Substitutions in a nanobody against a Verrucomicrobiales carrier domain-containing protein

Target, a carrier domain-containing protein from Verrucomicrobiales: MPQAPITPDSVIELLTSEHILEPQEPIAPDTDLFTLGLDSMAMMQLLLQIEERFRLSVSPAEMTRDRFATAGALASFLGEKRRLAA

Starting nanobody, numbered sequentially along the chain: EVQLVESGGGLVQPGGSLTLSCAASGFNFELSDVAWYRQAPGKKRELVAGIKSDGSIHYMDSVKGRFTISRDNAKNSVYLQMNSLRAEDTAVYYCATFQELVGAGGLETFFLLWGQGTLVTVSS

Backbone model:
Amino acid sequence: MPQAPITPDSVIELLTSEHILEPQEPIAPDTDLFTLGLDSMAMMQLLLQIEERFRLSVSPAEMTRDRFATAGALASFLGEKRRLAA
Amino acid sequence: EVQLVESGGGLVQPGGSLTLSCAASGFNFELSDVAWYRQAPGKKRELVAGIKSDGSIHYMDSVKGRFTISRDNAKNSVYLQMNSLRAEDTAVYYCATFQELVGAGGLETFFLLWGQGTLVTVSS
């Protein structure tokens, strides 16, 4: 499968299209995802969708709150992870 | 040793019932959120039900009213009571645990562990 782009917009699209979050308003790249309801269940679902869509496995040791706090931060982390795996 | 062990899977007829168990060891279970996920052949792994450390509960829509999740912190266990089973409930069921940690230097990280899975087959 071709590699999906990793941008704040593609992370936002993943969060909404897979129903990980269901916000009343559009998510911005700097919107705090934990405040929007990125709880433990949503987080575990997000990790599964990251592996499916972006072909990346994120280990527990790599998971920090800052990296998952916004779509922008997550996209930057995943983009760096993909670059380093290349 | 840190682990989650699922049990209770098996073959059952449509309309039947099963109870799945998830036993935890080697970590502070009462601080963890625990969830059941399932993966049917050819499908993505999906959240079925979850129970947080504060006791709040979540179910996916298709199992509401049929499945009940509960926890027993004294036994380090979480249970999934599955009633009115349907063919589409056939899957490998996984227990997963999640906990937010604050390590040295105040860095917030996450602890995540998956069990091995237990097979549920609903077949006439």
């Amino acid at each position: 499968m071709p590699q999906a782009p990793i941008t704040p917009d593609s992370v936002i699209e993943l969060l909404t299209s897979e129903h990980i979050l269901e916000p009343q308003e559009p998510i911005a790249p700097d919107t705090d995802l934990f405040t929007l309801g990125l709880d433990s269940m949503a987080m575990m679902q997000l990790l599964l969708q990251i592996e499916e869509r972006f072909r990346l496995s994120v280990s527990p040791a790599e998971m920090t709150r800052d990296r998952f706090a916004t779509a922008g931060a997550l996209a930057s982390f995943l983009g760096e992870k993909r670059r380093l795996a290349a | 040793e840190v682990q989650l062990v699922e049990s209770g899977g098996g073959l059952v007829q449509p309309g039947g019932s099963l109870t799945l168990s998830c036993a935890a060891s080697g970590f502070n279970f009462e601080l963890s959120d625990v969830a059941w996920y399932r993966q049917a052949p050819g499908k993505k792994r999906e959240l079925v039900a979850g129970i947080k450390s504060d006791g709040s509960i979540h179910y996916m829509d298709s199992v509401k009213g049929r499945f009940t999740i509960s926890r027993d912190n004294a036994k380090n266990s979480v249970y999934l009571q599955m009633n009115s089973l349907r063919a589409e409930d056939t899957a490998v069921y996984y227990c997963a645990t999640f906990q937010e940690l604050v390590g040295a230097g105040g860095l917030e990280t996450f602890f995540l562990l998956w069990g091995q899975g237990t097979l549920v087959t609903v077949s006439s």

All structures and binding effects were computed, not measured.

1. Changing valine 34 to phenylalanine and phenylalanine 98 to aspartate made the nanobody's predicted binding far weaker. In the parent, CDR3 Phe98 lay against target Ser40, Met43 and Met44, while CDR1 Val34 only grazed target Met41. The mutant could not be placed reliably on the target. Burying a charge among methionines was a plausible cause, but the added bulk at 34 could also have contributed. The starting design remained the parent.

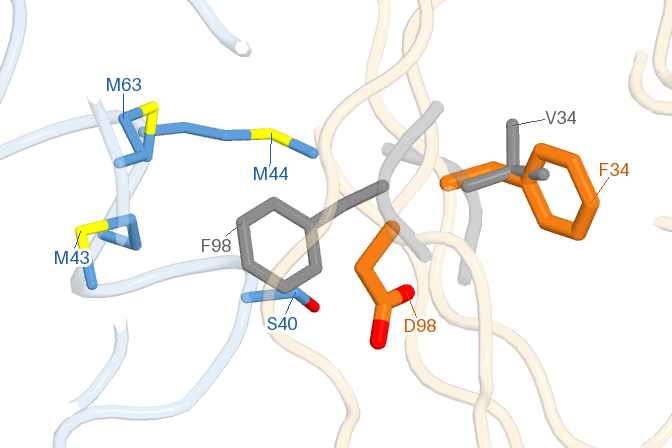
Phenylalanine 98 to aspartate and valine 34 to phenylalanine, with old side chains gray, new ones orange, and target Ser40, Met43, Met44 and Met63 blue. These views use one predicted model apiece and draw its polar contacts as dashes; a bond that most other predictions lack is treated as absent in the text.

2. Checked aspartate 33 to asparagine with leucine 112 to methionine in silico; it looked like a large downgrade. CDR1 Asp33 had hydrogen-bonded to target Ser40, and CDR3 Leu112 had rested on target Met44. Both substitutions were chemically mild, yet no trustworthy binding geometry emerged, so the loss could not be assigned to either. Neither was kept.

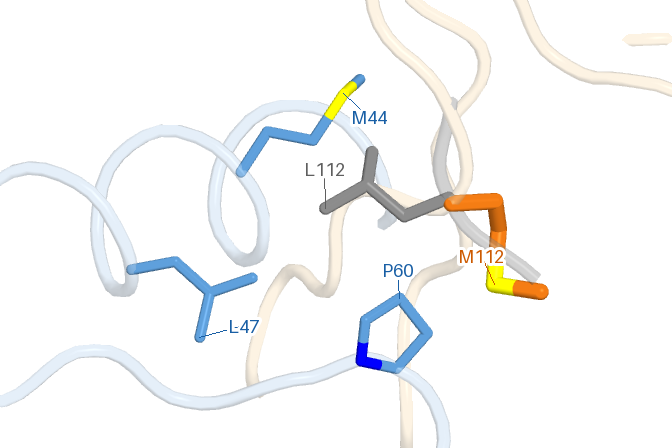
Leucine 112 to methionine, overlaid on the parent's pose, with target Met44, Leu47 and Pro60.

3. Following the changes of phenylalanine 98 to leucine and leucine 107 to isoleucine, predicted binding was essentially unaltered. Binder Leu98 still covered target Ser40, Met43 and Met44, suggesting that an aliphatic side chain could serve there. In CDR3, Ile107 and Thr109 gained contact with target Thr64, and Phe111 with target Pro60, while CDR2 Lys52 lost its packing against target Asp39. The parent was retained.

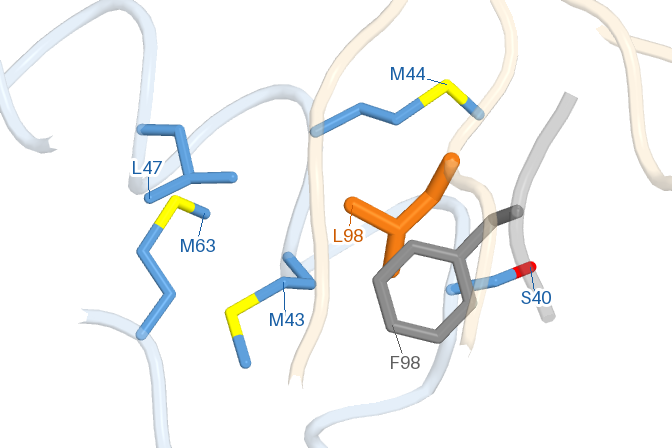
Phenylalanine 98 to leucine, with target Ser40, Met43, Met44, Leu47 and Met63.

4. The mutant carrying lysine 52 to tyrosine and leucine 112 to tyrosine engaged the target more strongly than the parent in the model. Binder Tyr52 replaced a salt bridge to target Asp39 with a hydrogen bond and stayed against target Met41. Where Leu112 had reached only target Met44, Tyr112 also met target Leu47, Ser59, Pro60 and Met63 and hydrogen-bonded to the Val58 backbone. The ring appeared to fill a largely hydrophobic site between helix and loop, although the two substitutions were not separated. This mutant became the parent.

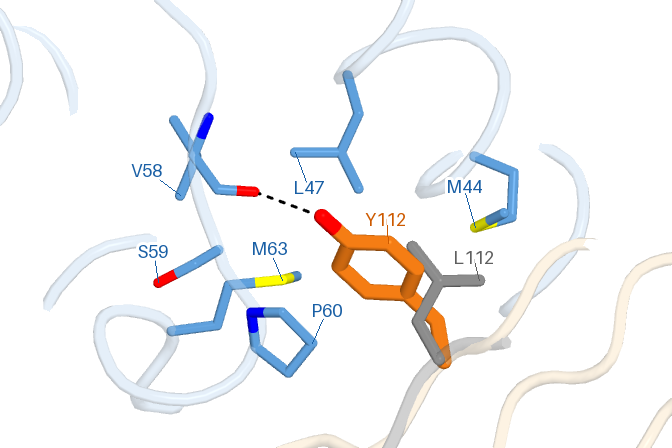
Leucine 112 to tyrosine, with target Met44, Leu47, Val58, Ser59, Pro60 and Met63.

5. According to the prediction, the phenylalanine 98 to tyrosine mutant bound about as well as the parent. The ring kept its contacts with target Ser40, Met43 and Met44, and the added hydroxyl found no hydrogen-bond partner on the target. Binder Glu108 lost its backbone hydrogen bond to target Arg65 without evident net cost. Phe98 was retained.

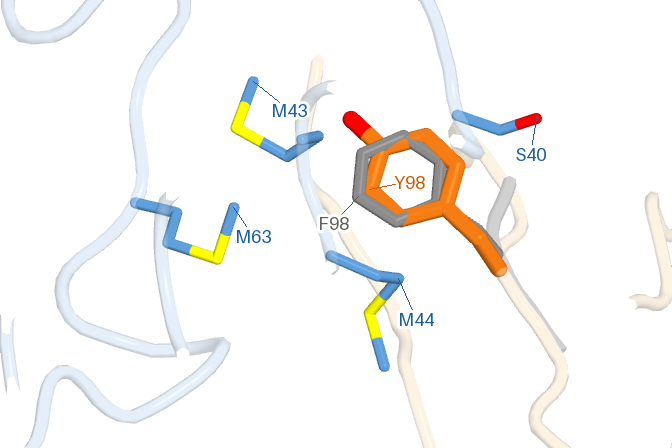
Phenylalanine 98 to tyrosine, with target Ser40, Met43, Met44 and Met63.

6. Tyrosine 112 to serine, modelled on the target: probable impairment. Serine kept only target Met44, giving up Leu47, Ser59, Pro60, Met63 and the bond to the Val58 backbone. Binder Tyr37 picked up target Met44 but did not compensate. This single substitution showed that Tyr112 mattered, presumably because its ring both filled the site and carried the hydroxyl far enough to reach the target loop. Tyr112 stayed.

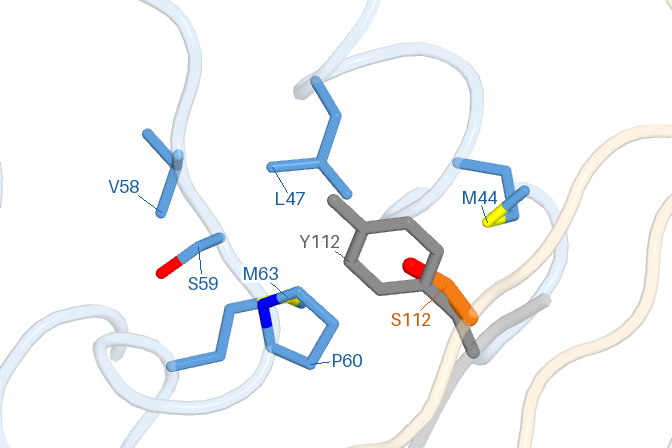
Tyrosine 112 to serine, with target Met44, Leu47, Val58, Ser59, Pro60 and Met63.

7. Changing tyrosine 52 to glutamate and tyrosine 112 to leucine made predicted binding weaker. Binder Glu52 put a negative charge beside target Asp39, where tyrosine had made a hydrogen bond. Binder Leu112 touched target Met44 and Leu47 but no longer reached the loop from Val58 to Met63. Charge repulsion and an underfilled site were both likely costs, and the parent was kept.

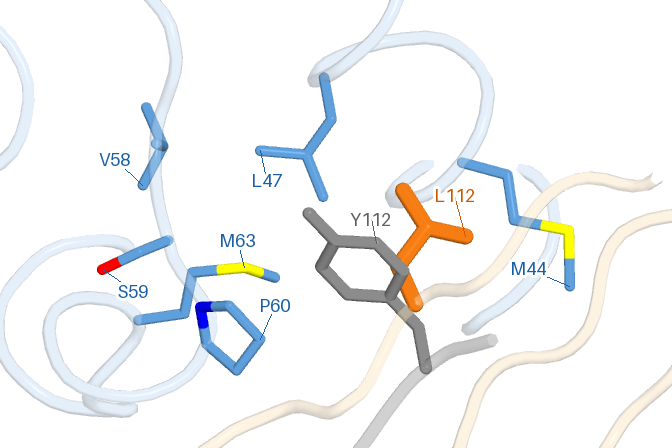
Tyrosine 112 to leucine, with target Met44, Leu47, Val58, Ser59, Pro60 and Met63.

8. Checked alanine 35 to histidine with tyrosine 112 to histidine in silico; it looked like a downgrade. CDR1 His35 kept alanine's contact with target Met41 and added a hydrogen bond to target Ser40. Binder His112 still met target Met44, Leu47, Pro60 and Met63, but lost Ser59 and the Val58 hydrogen bond. The shorter, more polar ring may have outweighed any gain at 35, or His35 may have been a burden itself. Both were dropped.

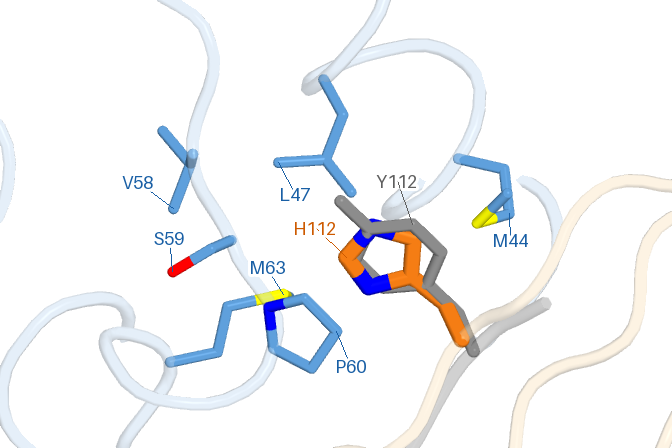
Tyrosine 112 to histidine, with target Met44, Leu47, Val58, Ser59, Pro60 and Met63.

9. Following the changes of glutamate 100 to aspartate and phenylalanine 110 to serine, both in CDR3, computed binding was reduced. The shorter Asp100 lost the salt bridge to target Arg65. Binder Phe110 had nestled among target Phe34, Met43, Met63, Thr64 and Arg65, whereas serine only brushed target Pro60 and Met63. Binder Glu108 also lost its packing and backbone hydrogen bond with Arg65. The pair seemed to remove a hydrophobic anchor and its polar surroundings together, and was not kept.

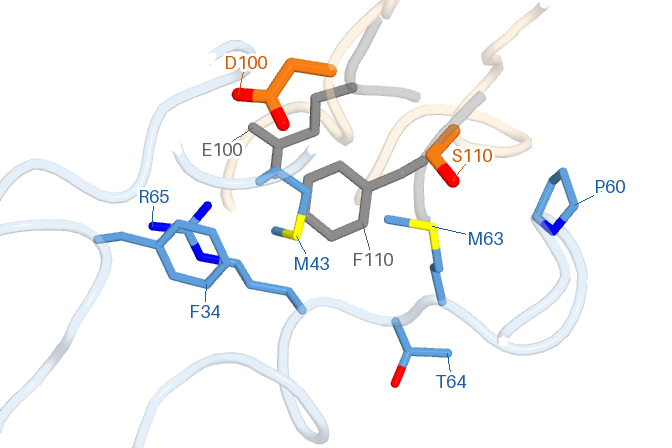
Phenylalanine 110 to serine and glutamate 100 to aspartate, with target Phe34, Met43, Pro60, Met63, Thr64 and Arg65.

10. The mutant carrying leucine 107 to isoleucine and threonine 109 to arginine was predicted to engage the target more strongly than the parent. Both CDR3 positions went from marginal contact to lying against target Thr64, and Arg109 hydrogen-bonded to the backbone of target Ala61. Binder Phe110 gave up its own Thr64 contact. Ile107 had brought no net gain in mutant 3, which hinted at the long, hydrogen-donating arginine as the contributor without isolating it. This mutant became the parent.

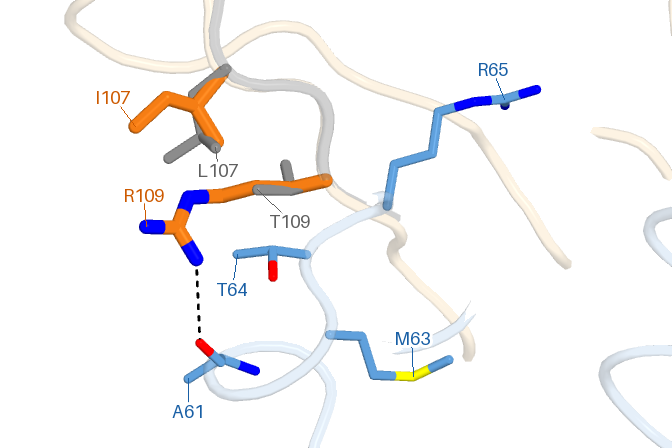
Threonine 109 to arginine and leucine 107 to isoleucine, with target Ala61, Met63, Thr64 and Arg65.

11. According to the prediction, the mutant with phenylalanine 98 to valine and arginine 109 to alanine bound far worse than the parent. Binder Val98 fell short of target Met43, and Ala109 lost the bond to target Ala61 and most of the Thr64 contact. Framework contacts shifted too: Tyr37 lost its hydrogen bond to the target Met41 backbone, and Lys44 its salt bridge to target Glu18. Shrinking two side chains at once may have unsettled the wider interface. Neither substitution was kept.

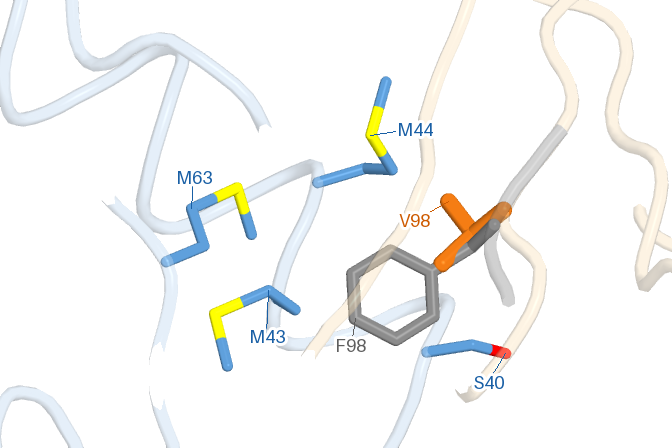
Phenylalanine 98 to valine, with target Ser40, Met43, Met44 and Met63.

12. Isoleucine 107 to tyrosine with phenylalanine 111 to valine, modelled on the target: probable impairment. Binder Tyr107 made no consistent contact where isoleucine had rested on target Thr64. Binder residue 111 only skimmed target Pro60 with either side chain. The lost Thr64 contact was the visible cost, although the smaller Val111 might also have altered the shape of CDR3. The parent stood.

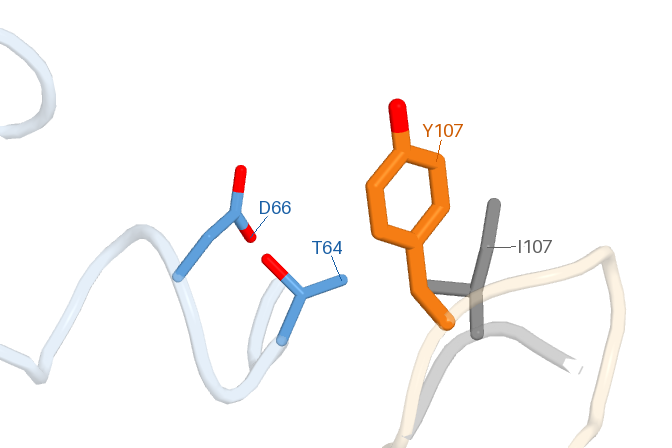
Isoleucine 107 to tyrosine, with target Thr64 and Asp66.

13. Changing phenylalanine 98 to leucine and tyrosine 112 to phenylalanine made predicted binding weaker. Binder Leu98 kept the same three partners, as in mutant 3. Lacking the hydroxyl, Phe112 lost the hydrogen bond to target Val58, and it also lost target Pro60, while several framework contacts rearranged. Since Leu98 had appeared tolerable earlier, the missing hydroxyl was the likelier cause. The parent was retained.

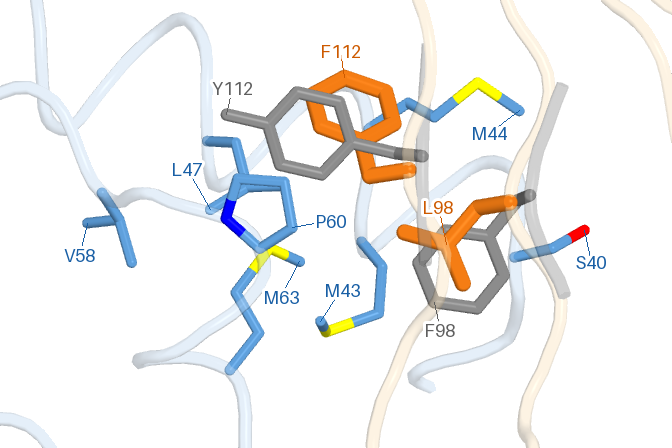
Tyrosine 112 to phenylalanine and phenylalanine 98 to leucine, with target Ser40, Met43, Met44, Leu47, Val58, Pro60 and Met63.

14. Checked arginine 109 to isoleucine with tyrosine 112 to histidine in silico; it looked like a downgrade. Packing survived at both positions, with Ile109 on target Thr64 and His112 among target Met44, Leu47, Pro60 and Met63. The hydrogen bonds to the target backbone at Ala61 and Val58 both disappeared, suggesting that packing alone could not replace them. Both substitutions were dropped.

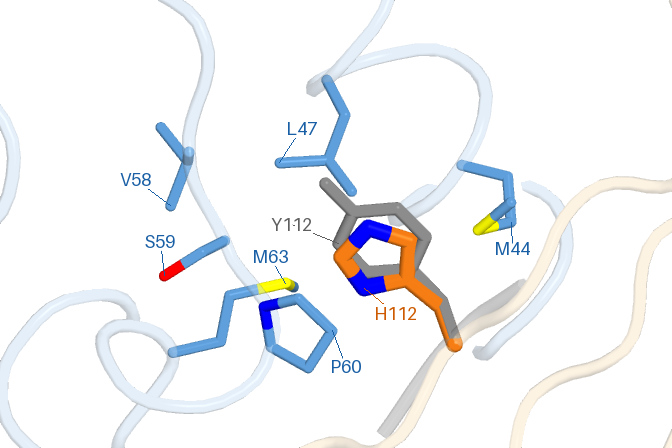
Tyrosine 112 to histidine, with target Met44, Leu47, Val58, Ser59, Pro60 and Met63.

15. Following the change of alanine 96 to serine, predicted binding was enhanced. This residue at the base of CDR3 made only glancing contact with target Met44 before and after. Binder Tyr37 gained contact with target Leu48 and lost its hydrogen bond to the Met41 backbone. The contacts did not explain the improvement. Ser96 was carried into the new parent.

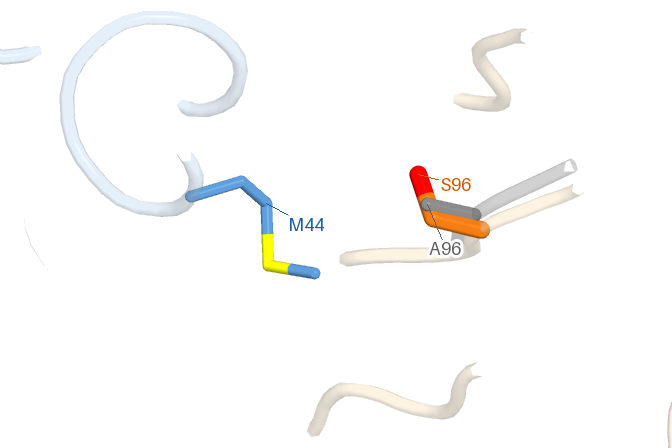
Alanine 96 to serine, with target Met44.

16. The mutant carrying valine 34 to methionine and glycine 103 to aspartate engaged the target more strongly than the parent in the model. Like valine, binder Met34 scarcely reached target Met41, and CDR3 residue 103 had no stable target contact in either form. Binder Phe111 gained target Pro60, while Tyr112 lost target Ser59. An indirect effect on loop shape was possible, but the contacts gave no clear reason. Both substitutions were carried forward.

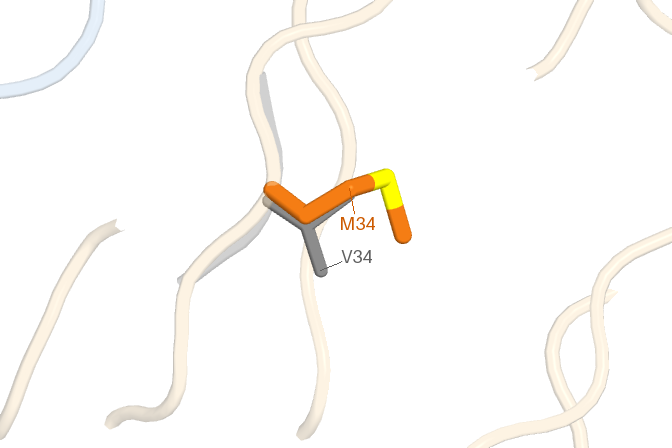
Valine 34 to methionine, with no target residue near enough to be drawn.

17. According to the prediction, the mutant with glycine 105 to serine and arginine 109 to isoleucine bound worse than the parent. Binder Ile109 stayed against target Thr64 but lost the hydrogen bond to target Ala61, as in mutant 14. CDR3 residue 105 made no lasting contact either way. This again pointed to the arginine, though replacing a flexible glycine could have had its own cost. The parent was kept.

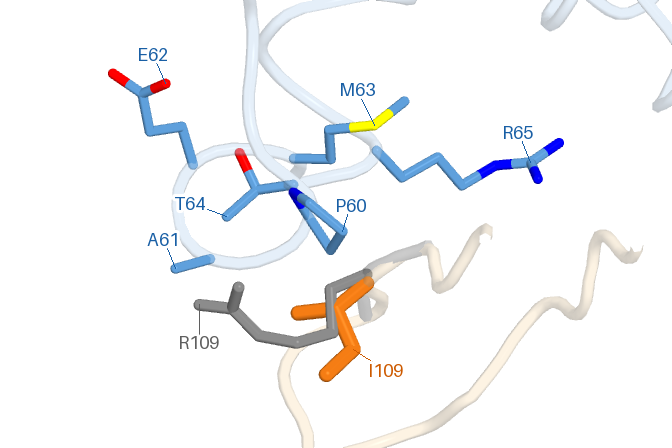
Arginine 109 to isoleucine, with target Pro60 through Arg65.

18. Aspartate 33 to glycine, modelled on the target: probable impairment. Without a side chain, binder residue 33 lost its hydrogen bond and nearly all contact with target Ser40. Framework Leu47 also came away from target Met41. The carboxylate probably helped hold CDR1 against this end of the target helix, consistent with mutant 2. Asp33 was retained.

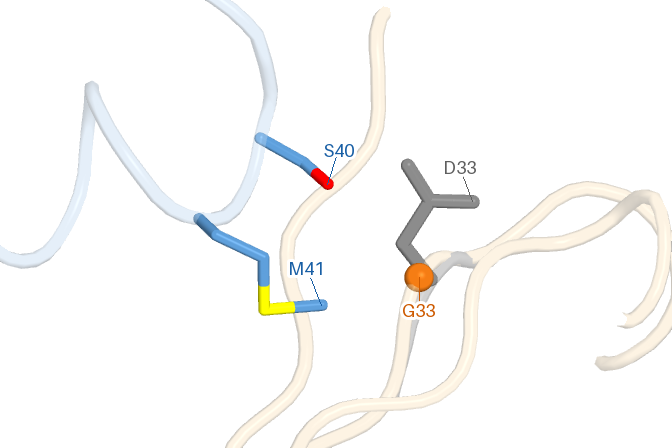
Aspartate 33 to glycine, with target Ser40 and Met41.

The best design was mutant 16, which was predicted to bind far better than the starting nanobody. It carried valine 34 to methionine, lysine 52 to tyrosine, alanine 96 to serine, glycine 103 to aspartate, leucine 107 to isoleucine, threonine 109 to arginine and leucine 112 to tyrosine.

Final sequence: EVQLVESGGGLVQPGGSLTLSCAASGFNFELSDMAWYRQAPGKKRELVAGIYSDGSIHYMDSVKGRFTISRDNAKNSVYLQMNSLRAEDTAVYYCSTFQELVDAGGIERFFYLWGQGTLVTVSS

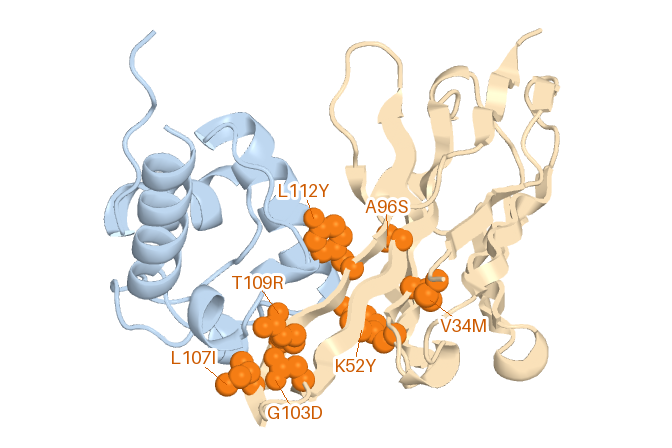
The final complex, with the target pale blue, the binder pale orange and side chains that differ from the start as orange spheres.

The predictions favored large side chains over the target's methionine-rich surface, backed by hydrogen bonds to the neighboring loop backbone. The clearest preference was for tyrosine at binder position 112, whose ring covered target Met44, Leu47, Pro60 and Met63 while its hydroxyl reached Val58. Binder position 98 suited phenylalanine or tyrosine, and apparently leucine, over target Met43 and Met44. Paired substitutions supported binder Phe110 as another hydrophobic anchor, Arg109 as a donor to target Ala61, and Ile107 against target Thr64.

At the polar edges, the favored design placed Asp33 at target Ser40, Tyr52 at target Asp39, and Glu100 and Glu108 around target Arg65. Binder Ser96 and the Met34 and Asp103 pair were also favored, for reasons the contacts did not reveal.

The predictions argued against removing the binder's Asp33 side chain or giving up either the ring or the hydroxyl at 112. With less certainty, because these substitutions came in pairs, they also argued against small or charged residues at 98, an acid at 52, shorter side chains at 100 and 110, and a side chain at 109 that cannot donate a hydrogen bond.